# Sequence changes in a minibinder against a bacterial UspA domain-containing protein

The target was a UspA domain-containing protein from Bacteria, shown here as the sequence used for modelling, which may be one domain of it.

Target sequence: MGFPSNWLIATNGSKYASEAVKHAGLLSSLLNNKPTVTILVVADNKESEDTAKGIVEMAKFLFETNSGPEMDPELAVEIGEPGKTIIKTAEKLGCDQIFIGGADFKWDINDGKPGGISNYIIDKFNGVITVVK

Starting binder sequence, 80 residues: QNVVIIVKPDGPEDIKEVISKVPKLAKDDDWVQVFVKTPGGQSFYFAFKNKDEPYIGASANEEFSELFEAFAKEFLKELQ

Predicted starting complex, target first:
Amino acid sequence: MGFPSNWLIATNGSKYASEAVKHAGLLSSLLNNKPTVTILVVADNKESEDTAKGIVEMAKFLFETNSGPEMDPELAVEIGEPGKTIIKTAEKLGCDQIFIGGADFKWDINDGKPGGISNYIIDKFNGVITVVK
Amino acid sequence: QNVVIIVKPDGPEDIKEVISKVPKLAKDDDWVQVFVKTPGGQSFYFAFKNKDEPYIGASANEEFSELFEAFAKEFLKELQ
Repeated sequence: MGFPSNWLIATNGSKYASEAVKHAGLLSSLLNNKPTVTILVVADNKESEDTAKGIVEMAKFLFETNSGPEMDPELAVEIGEPGKTIIKTAEKLGCDQIFIGGADFKWDINDGKPGGISNYIIDKFNGVITVVK
Repeated sequence: QNVVIIVKPDGPEDIKEVISKVPKLAKDDDWVQVFVKTPGGQSFYFAFKNKDEPYIGASANEEFSELFEAFAKEFLKELQ
């Protein structure tokens, strides 16, 4: 089994989500075999879709600033509930790693209690999950 | 900045590539934490602040076991 090669970076433009984007960029720069990368923003509704497009463009810039020019991430904006939409998108694209910000991440992920979006993703996604907080 | 990586491997060898790349991202004051969740329901926890200061432990609900020792050996080998 090799290093994850098909990445989803989920962001909402927040501080911690932006750190996750930077981290993924830096990690990609260290790899000889470059991954396929998709950056995803989930909009709550159609009215916020234009804002989400702005967020994803900023995330692309932030990623490329850290990865260098040879990466060409795909950009996606989807409408829906963030946790479910992130999982659905990762499955549709065949992603083997998800990067997320951990503003709501709780240290003890074994307590079984509902957490934020990051705890939902950790529970439901069968690949590698990287949380930056 | 803290980085937490959750992996769900079938065995110790499956984490080699993750562990070998993770120390390169650690800075002097940053922590990198790797949580291993196995299909058998075991959870293991490895952490380091920089390449030279590894910390190895289990979650509060797990005990040291033969499987944990195998993961720990692989983790330490990749830090050489």

The structures and binding effects described here were all computed from structure-based predictions; none was measured.

## Helix 1, the loop after it and strand 2

The first mutant carried Asp14→Lys in binder helix 1 and Phe35→Met in strand 2. Its predicted affinity was lower than that of the starting design, which remained the baseline. Asp14 had packed on target Met1 and Phe35 on target Trp107. The mutant's pose was too uncertain to show what replaced these contacts. Reversing the charge beside Met1 may have contributed, but the two mutations were not separated.

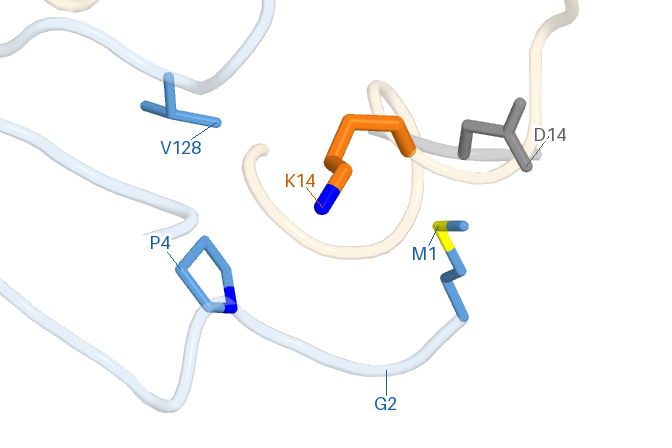
Close-up of Asp14→Lys, with the old side chain in gray, the new one in orange and target Met1, Gly2, Pro4 and Val128 in blue. Each close-up shows one of several predicted models, with close polar atoms joined by dashes; the text goes by what most predictions agree on, which may be fewer bonds.

The next mutant combined Asn2→Asp in strand 1, Val18→Ile in helix 1 and Leu25→Ala in the following loop. Computed binding went up greatly, and all three mutations entered the baseline. Asp2 kept the backbone hydrogen bond to target Lys133 and also packed on that residue, a plausible match of opposite charges. Ile18 held target Phe3 and added Val128. Ala25 gave up His23 and Leu30 of the target but kept Leu26 and Leu27. Which mutation mattered most was not resolved.

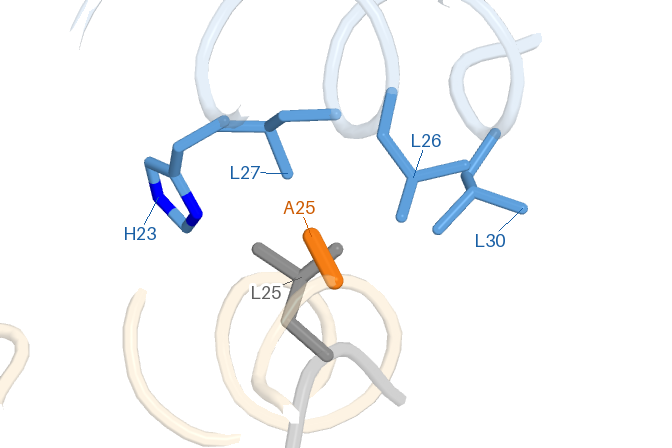
Close-up of Leu25→Ala, with target His23, Leu26, Leu27 and Leu30 drawn.

Lys21→Glu in helix 1 was then paired with Phe35→Ile in strand 2. The pair was favored by the calculation, and both mutations were carried forward. Glu21 packed on target Phe3 and Leu31 just as Lys21 had. At position 35, a faint contact with target Ile109 gave way to an equally faint one with Trp107. The contacts therefore did not explain the gain.

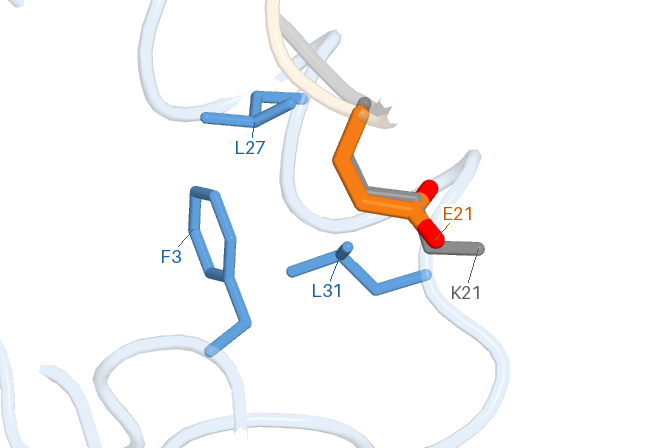
Close-up of Lys21→Glu, with target Phe3, Leu27 and Leu31 drawn.

## Strand 1, Glu17 and strands 3 and 4

One mutant joined Ile5→Gln in strand 1 to Glu17→Thr in helix 1 and Ala60→Tyr in strand 4. Predicted affinity decreased sharply, and the baseline stood. Ile5 had only grazed target Val128, Ile129 and Thr130, and Ala60 had no steady contact. Glu17, however, had packed on target Phe3, with its side chain hydrogen-bonded to that residue's backbone. Thr lacks the acid group, a possible reason for the loss, though no reliable pose was available to test it.

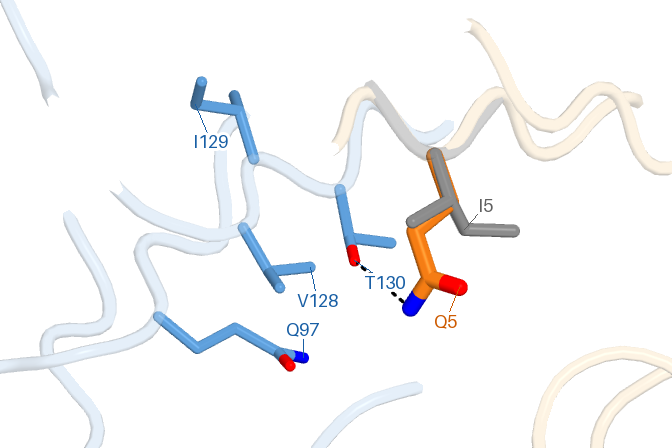
Close-up of Ile5→Gln, with target Gln97, Val128, Ile129 and Thr130 drawn.

Val7→Lys in strand 1, Glu17→Trp in helix 1 and Ser59→Tyr in strand 4 came next. Together they were strongly disfavored by the calculation, so none was kept. Val7 had packed on target Val128, where a charged Lys was probably a poor match for an apolar neighbor. Glu17 had served target Phe3 as before, and Ser59 had made no steady contact. The new arrangement could not be modelled with confidence.

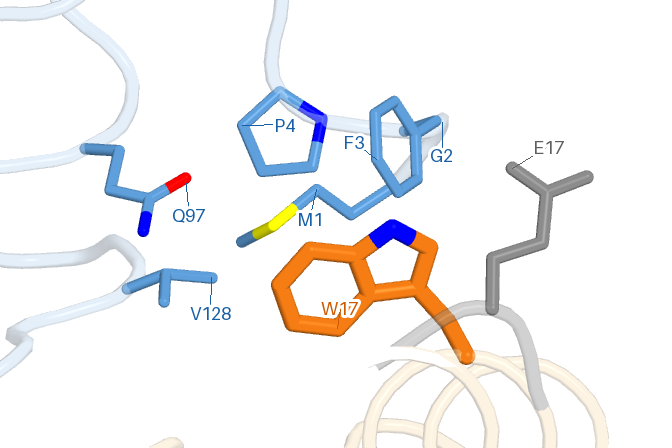
Close-up of Glu17→Trp, with target Met1, Gly2, Phe3, Pro4, Gln97 and Val128 drawn.

A further mutant held Ile5→Leu in strand 1, Tyr45→Phe in strand 3 and Tyr55→Gln in strand 4. Computed binding went down by a large margin, leaving the baseline as it was. Tyr45 had packed on target Trp107 and Ile109, while Ile5 and Tyr55 had made only marginal contacts. Since Leu is close to Ile in character and Phe retains an aromatic ring, the earlier contacts did not account for so large a loss.

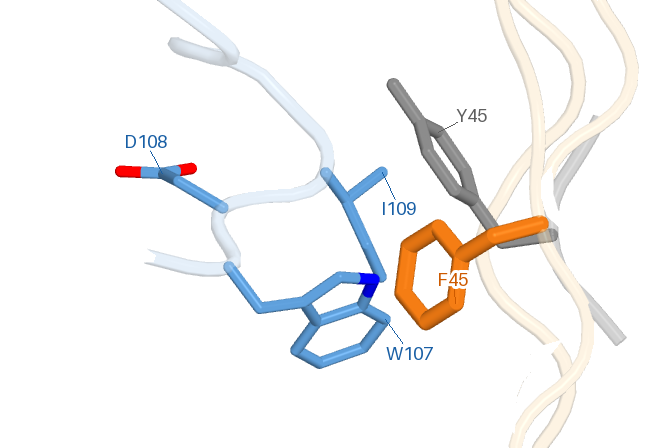
Close-up of Tyr45→Phe laid onto the earlier design's pose, with target Trp107, Asp108 and Ile109 drawn.

## Strand 1 and the Leu30 side of helix 1

Gln1→Leu and Val4→Ile in strand 1 were tested with Gln33→His in strand 2. Predicted affinity was lower, and the mutations were dropped. Gln1 had formed a hydrogen bond with target Glu19 and packed on Val132. Leu1 lost that bond but packed on target Tyr16, Glu19 and Val132. Ile4 kept its contacts with target Phe105 and Val131 and added Lys133, while His33 lost a faint touch on Trp107. An apolar Leu was perhaps a poorer partner for charged Glu19.

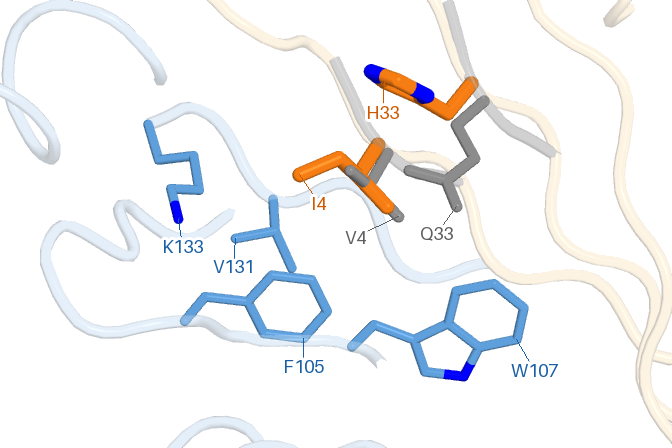
Close-up of Val4→Ile and Gln33→His, with target Phe105, Trp107, Val131 and Lys133 drawn.

Asp2→Trp and Ile6→Val, both in strand 1, accompanied Tyr55→Val in strand 4. This mutant was expected to reduce affinity severely, and the baseline did not change. Asp2 had lain against target Lys133, Ile6 had packed on Ile122 and Ile129, and Tyr55 had just reached Ile109. Trp removed the negative charge facing Lys133, which may have hurt, but the predicted complex was not dependable enough to show the new contacts.

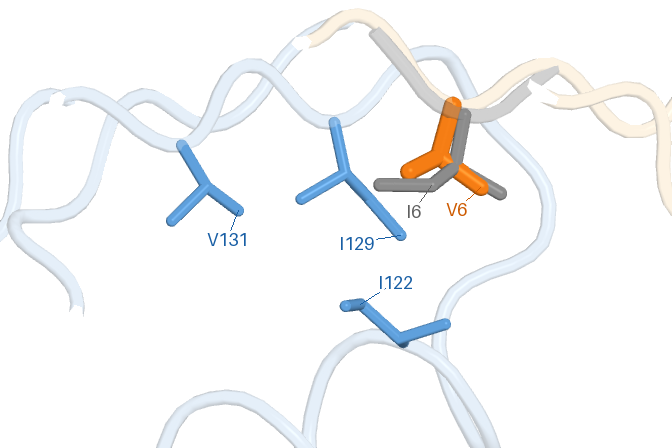
Close-up of Ile6→Val, with target Ile122, Ile129 and Val131 drawn.

In helix 1, Val22→Met was combined with Lys24→Glu. Computed binding fell steeply, and neither mutation was retained. Val22 had packed on target Phe3, and Lys24 had lightly touched Leu30. The second mutation reversed a charge, but the earlier contacts showed no charged partner to explain its cost. With the pose uncertain, the loss could not be assigned to either position.

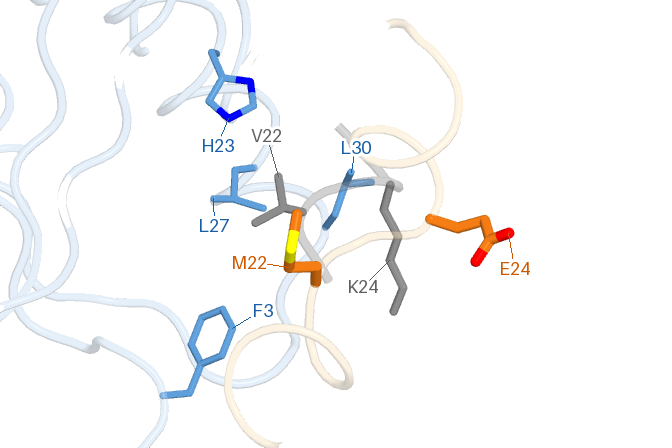
Close-up of Val22→Met and Lys24→Glu, with target Phe3, His23, Leu27 and Leu30 drawn.

Larger aromatic residues entered strand 1 through Gln1→Tyr and Val3→Phe, together with Ser59→Phe in strand 4. The mutant was disfavored by the calculation, and the baseline persisted. Phe3 of the binder kept Val3's contact with target His23 and added Val132. Tyr1, in contrast, lost Glu19 and Val132 of the target and only skimmed Lys133. Position 59 made no steady contact in either form. The extra bulk at the start of the strand may have displaced Gln1's useful contacts.

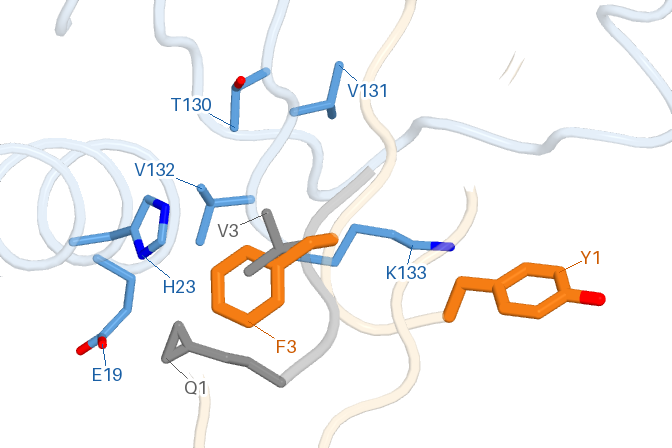
Close-up of Val3→Phe and Gln1→Tyr, with target Glu19, His23, Thr130, Val131, Val132 and Lys133 drawn.

Val7→Ala in strand 1 was paired with Glu17→Tyr in helix 1. Predicted affinity dropped markedly, so the baseline was left intact. Tyr17 packed on target Phe3 and Pro4 and gained a hydrogen bond with Gln97, but Glu17's bond to the Phe3 backbone was gone. Ala7, probably too small to hold target Val128, merely brushed Met1. Elsewhere, the binder's Ile18 lost target Phe3 and Val128, and its Val22 lost Phe3.

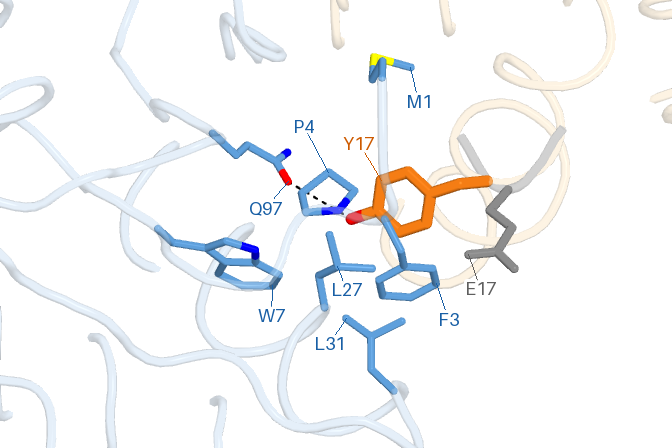
Close-up of Glu17→Tyr, with target Met1, Phe3, Pro4, Trp7, Leu27, Leu31 and Gln97 drawn.

Asp2→Ala in strand 1 and Lys8→Gln in the adjoining loop formed another mutant. A large reduction in affinity was predicted, and the baseline was kept. Asp2 had packed on target Lys133. The Lys8 side chain had hydrogen-bonded to the backbone of target Ile122 and Phe125 and packed on Asn126. Both mutations removed a charge, a possible source of the loss, but no trustworthy pose showed which contacts survived.

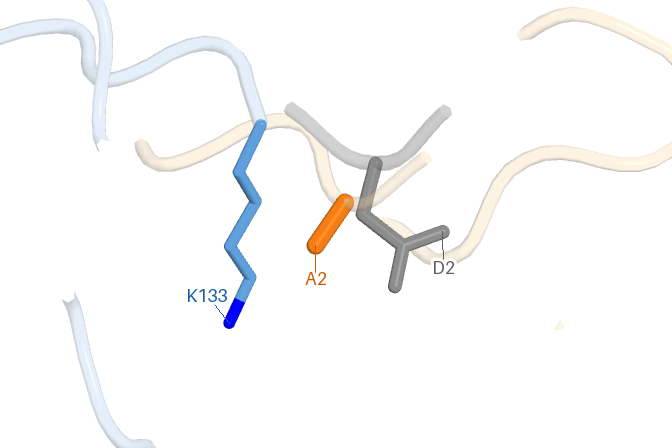
Close-up of Asp2→Ala laid onto the earlier design's pose, with target Lys133 drawn.

## Position 22, strand 2 and the Trp107–Ile109 loop

Val22→Met returned, now with Lys37→Leu in strand 2 and Gly57→Glu in strand 4. Computed binding went up, and the three mutations became part of the baseline. Met22 kept target Phe3 and reached Pro4 and Gln97, consistent with its longer apolar side chain. Leu37 exchanged target Ile122 for Trp107, while position 57 still made no steady contact. The binder's Lys24, Ala25 and Asn61 gained packing on target Leu30, His23 and Ile109 respectively, although Ile18 lost Val128.

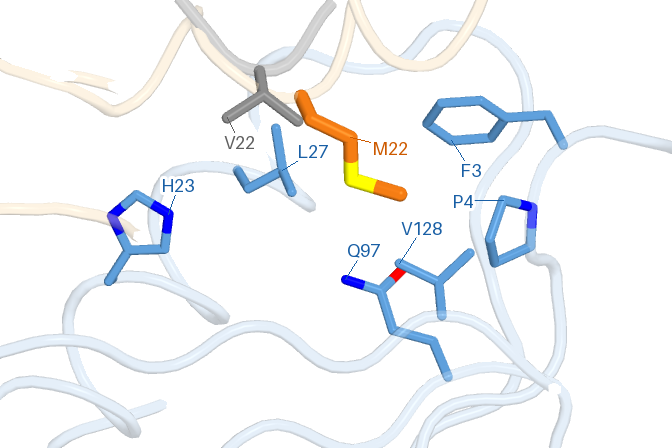
Close-up of Val22→Met, with target Phe3, Pro4, His23, Leu27, Gln97 and Val128 drawn.

Gln1→Met in strand 1, Asp14→Glu in helix 1 and Ala26→Leu in the loop were examined together. Predicted affinity decreased, and none was adopted. Asp14's side chain had bonded to the backbone of target Met1; Glu14 lost all steady contact, perhaps because of its extra length. Met1 of the binder traded target Glu19 for His23 and kept Val132, while Leu26 grazed His23 as Ala26 had. The binder's Met22 also lost target Pro4 and Gln97.

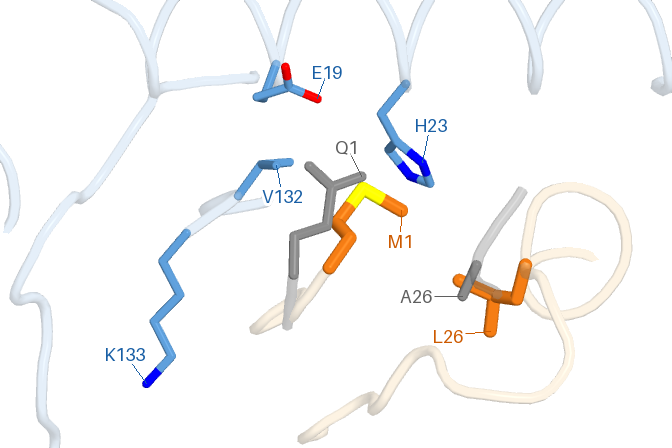
Close-up of Gln1→Met and Ala26→Leu, with target Glu19, His23, Val132 and Lys133 drawn.

Two mutations in strand 3, Ser43→Thr and Phe48→Val, followed. Computed binding went down, and the baseline was retained. Ser43 had grazed target Trp107 and Ile109; Thr43 grazed only Trp107. Phe48 had no steady target contact, nor did Val48. Contacts were lost from the binder's Met22, Lys24 and Ala25 to target Gln97, Leu30 and His23, while Glu17 regained its bond to the Phe3 backbone. How strand 3 caused these changes was not evident.

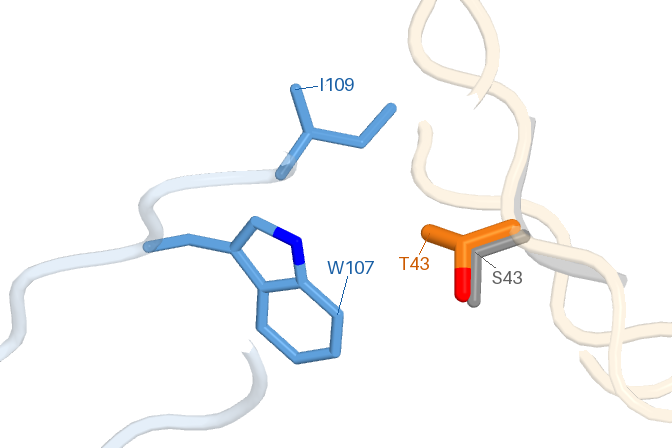
Close-up of Ser43→Thr, with target Trp107 and Ile109 drawn.

Ala26→Gly in the loop, Ile35→Asn in strand 2 and Tyr45→Ala in strand 3 made up the next mutant. It was heavily disfavored by the calculation, and the baseline held. Asn35 still packed on target Trp107, but Ala45, likely too small to replace Tyr, only brushed Ile109. The whole pose shifted, and the binder's Asp14, Glu17 and Met22 lost their packing on target Met1 or Phe3.

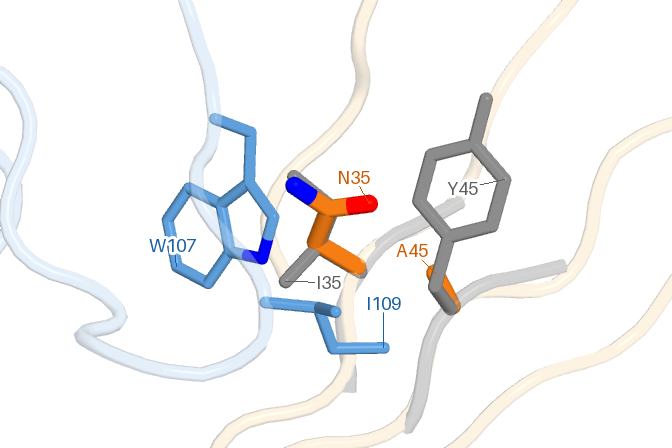
Close-up of Ile35→Asn and Tyr45→Ala, with target Trp107 and Ile109 drawn.

## Helix 1 and the apolar core of strand 1

Met22→His and Lys24→Glu altered helix 1 together. Predicted affinity was far lower, and the mutations were discarded. Met22 had packed on target Phe3, Pro4 and Gln97, and Lys24 on Leu30. The more polar His was probably less suited to Phe3 and Pro4, but the charge reversal at position 24 was an equally possible cause, and the pose was unreliable.

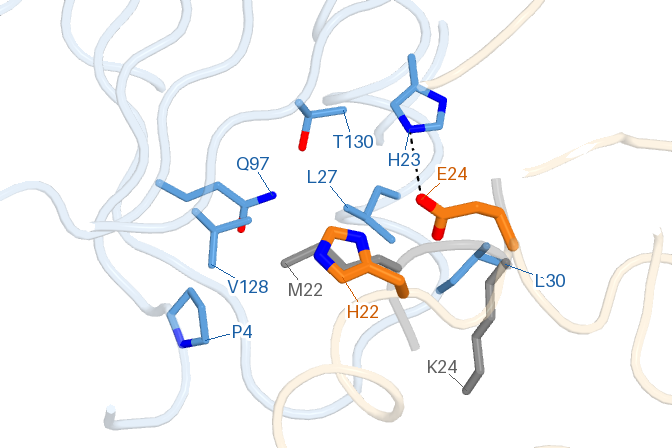
Close-up of Met22→His and Lys24→Glu, with target Pro4, His23, Leu27, Leu30, Gln97, Val128 and Thr130 drawn.

Ile6→Leu in strand 1 was joined by Glu21→Ile and Lys24→Phe in helix 1. A steep fall in affinity was computed, and the baseline remained in place. Ile6 had packed on target Ile122 and Ile129, Glu21 on Phe3 and Lys24 on Leu30. All three replacements were apolar, yet apolar neighbors did not make them favorable. The uncertain model left the reason open.

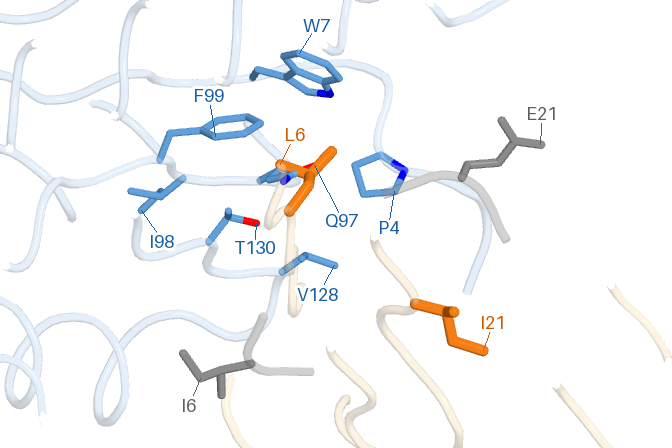
Close-up of Ile6→Leu and Glu21→Ile laid onto the earlier design's pose, with target Pro4, Trp7, Gln97, Ile98, Phe99, Val128 and Thr130 drawn.

Ile5→Ala in strand 1, Glu21→Tyr in helix 1 and Ile35→Leu in strand 2 were also combined. The mutant was expected to reduce affinity strongly, and it did not replace the baseline. Ile5 had barely met target Val128, Ile129 and Thr130, whereas Glu21 had packed on Phe3 and Ile35 on Trp107. These contacts did not explain the size of the loss, and no firm pose emerged.

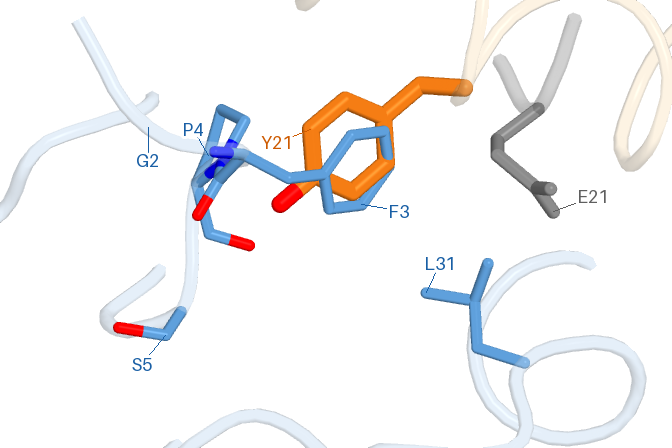
Close-up of Glu21→Tyr laid onto the earlier design's pose, with target Gly2, Phe3, Pro4, Ser5 and Leu31 drawn.

The best design overall was therefore the baseline set by the mutant with Met22, Leu37 and Glu57, which also carried Asp2, Ile18, Glu21, Ala25 and Ile35. Its predicted affinity was far higher than that of the starting design.

Best design sequence: QDVVIIVKPDGPEDIKEIISEMPKAAKDDDWVQVIVLTPGGQSFYFAFKNKDEPYIEASANEEFSELFEAFAKEFLKELQ

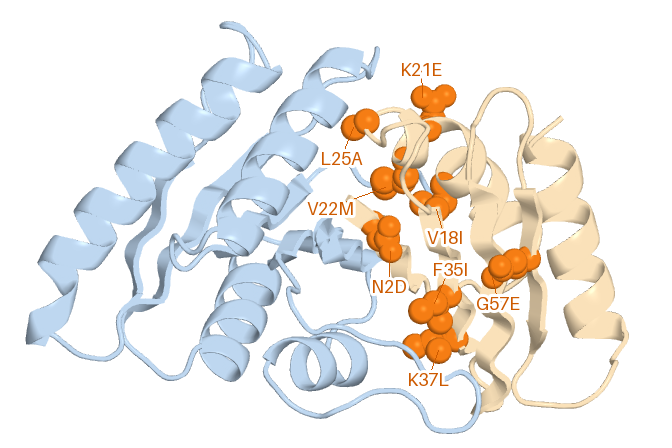
The whole final complex, with the target in pale blue, the binder in pale orange and the side chains that differ from the start as orange spheres.

## What this target wants from a binder

The predictions favored a strand 1 that paired through its backbone with target Val131, Ile129 and Lys133. Within it, Asp2 suited Lys133, while Val4, Ile6 and Val7 met apolar target residues. Even close apolar substitutes at positions 4 and 6 appeared only in weaker mutants. Gln1 was preferable to Leu, Tyr or Met in the combinations tried, and Lys8 was best left in place to hold the backbone of Ile122 and Phe125.

On helix 1, the calculations favored acids at positions 14, 17 and 21 near target Met1 and Phe3. Asp14 appeared better than the longer Glu, and every replacement of Glu17 accompanied a large loss. Position 22 favored a long, apolar Met, and Lys24 was best kept. A small Ala at position 25 belonged to the most improved combination.

Around target Trp107 and Ile109, Ile35, Leu37 and Tyr45 formed the preferred apolar and aromatic set. Ile5 also merited caution, despite its faint target contacts, because all three of its replacements came with large losses. Most mutations were tested in groups, so these preferences remain provisional. What the predictions advised against was charge reversal on helix 1 at positions 14 and 24, loss of the acid at 17, and added bulk at the start of strand 1.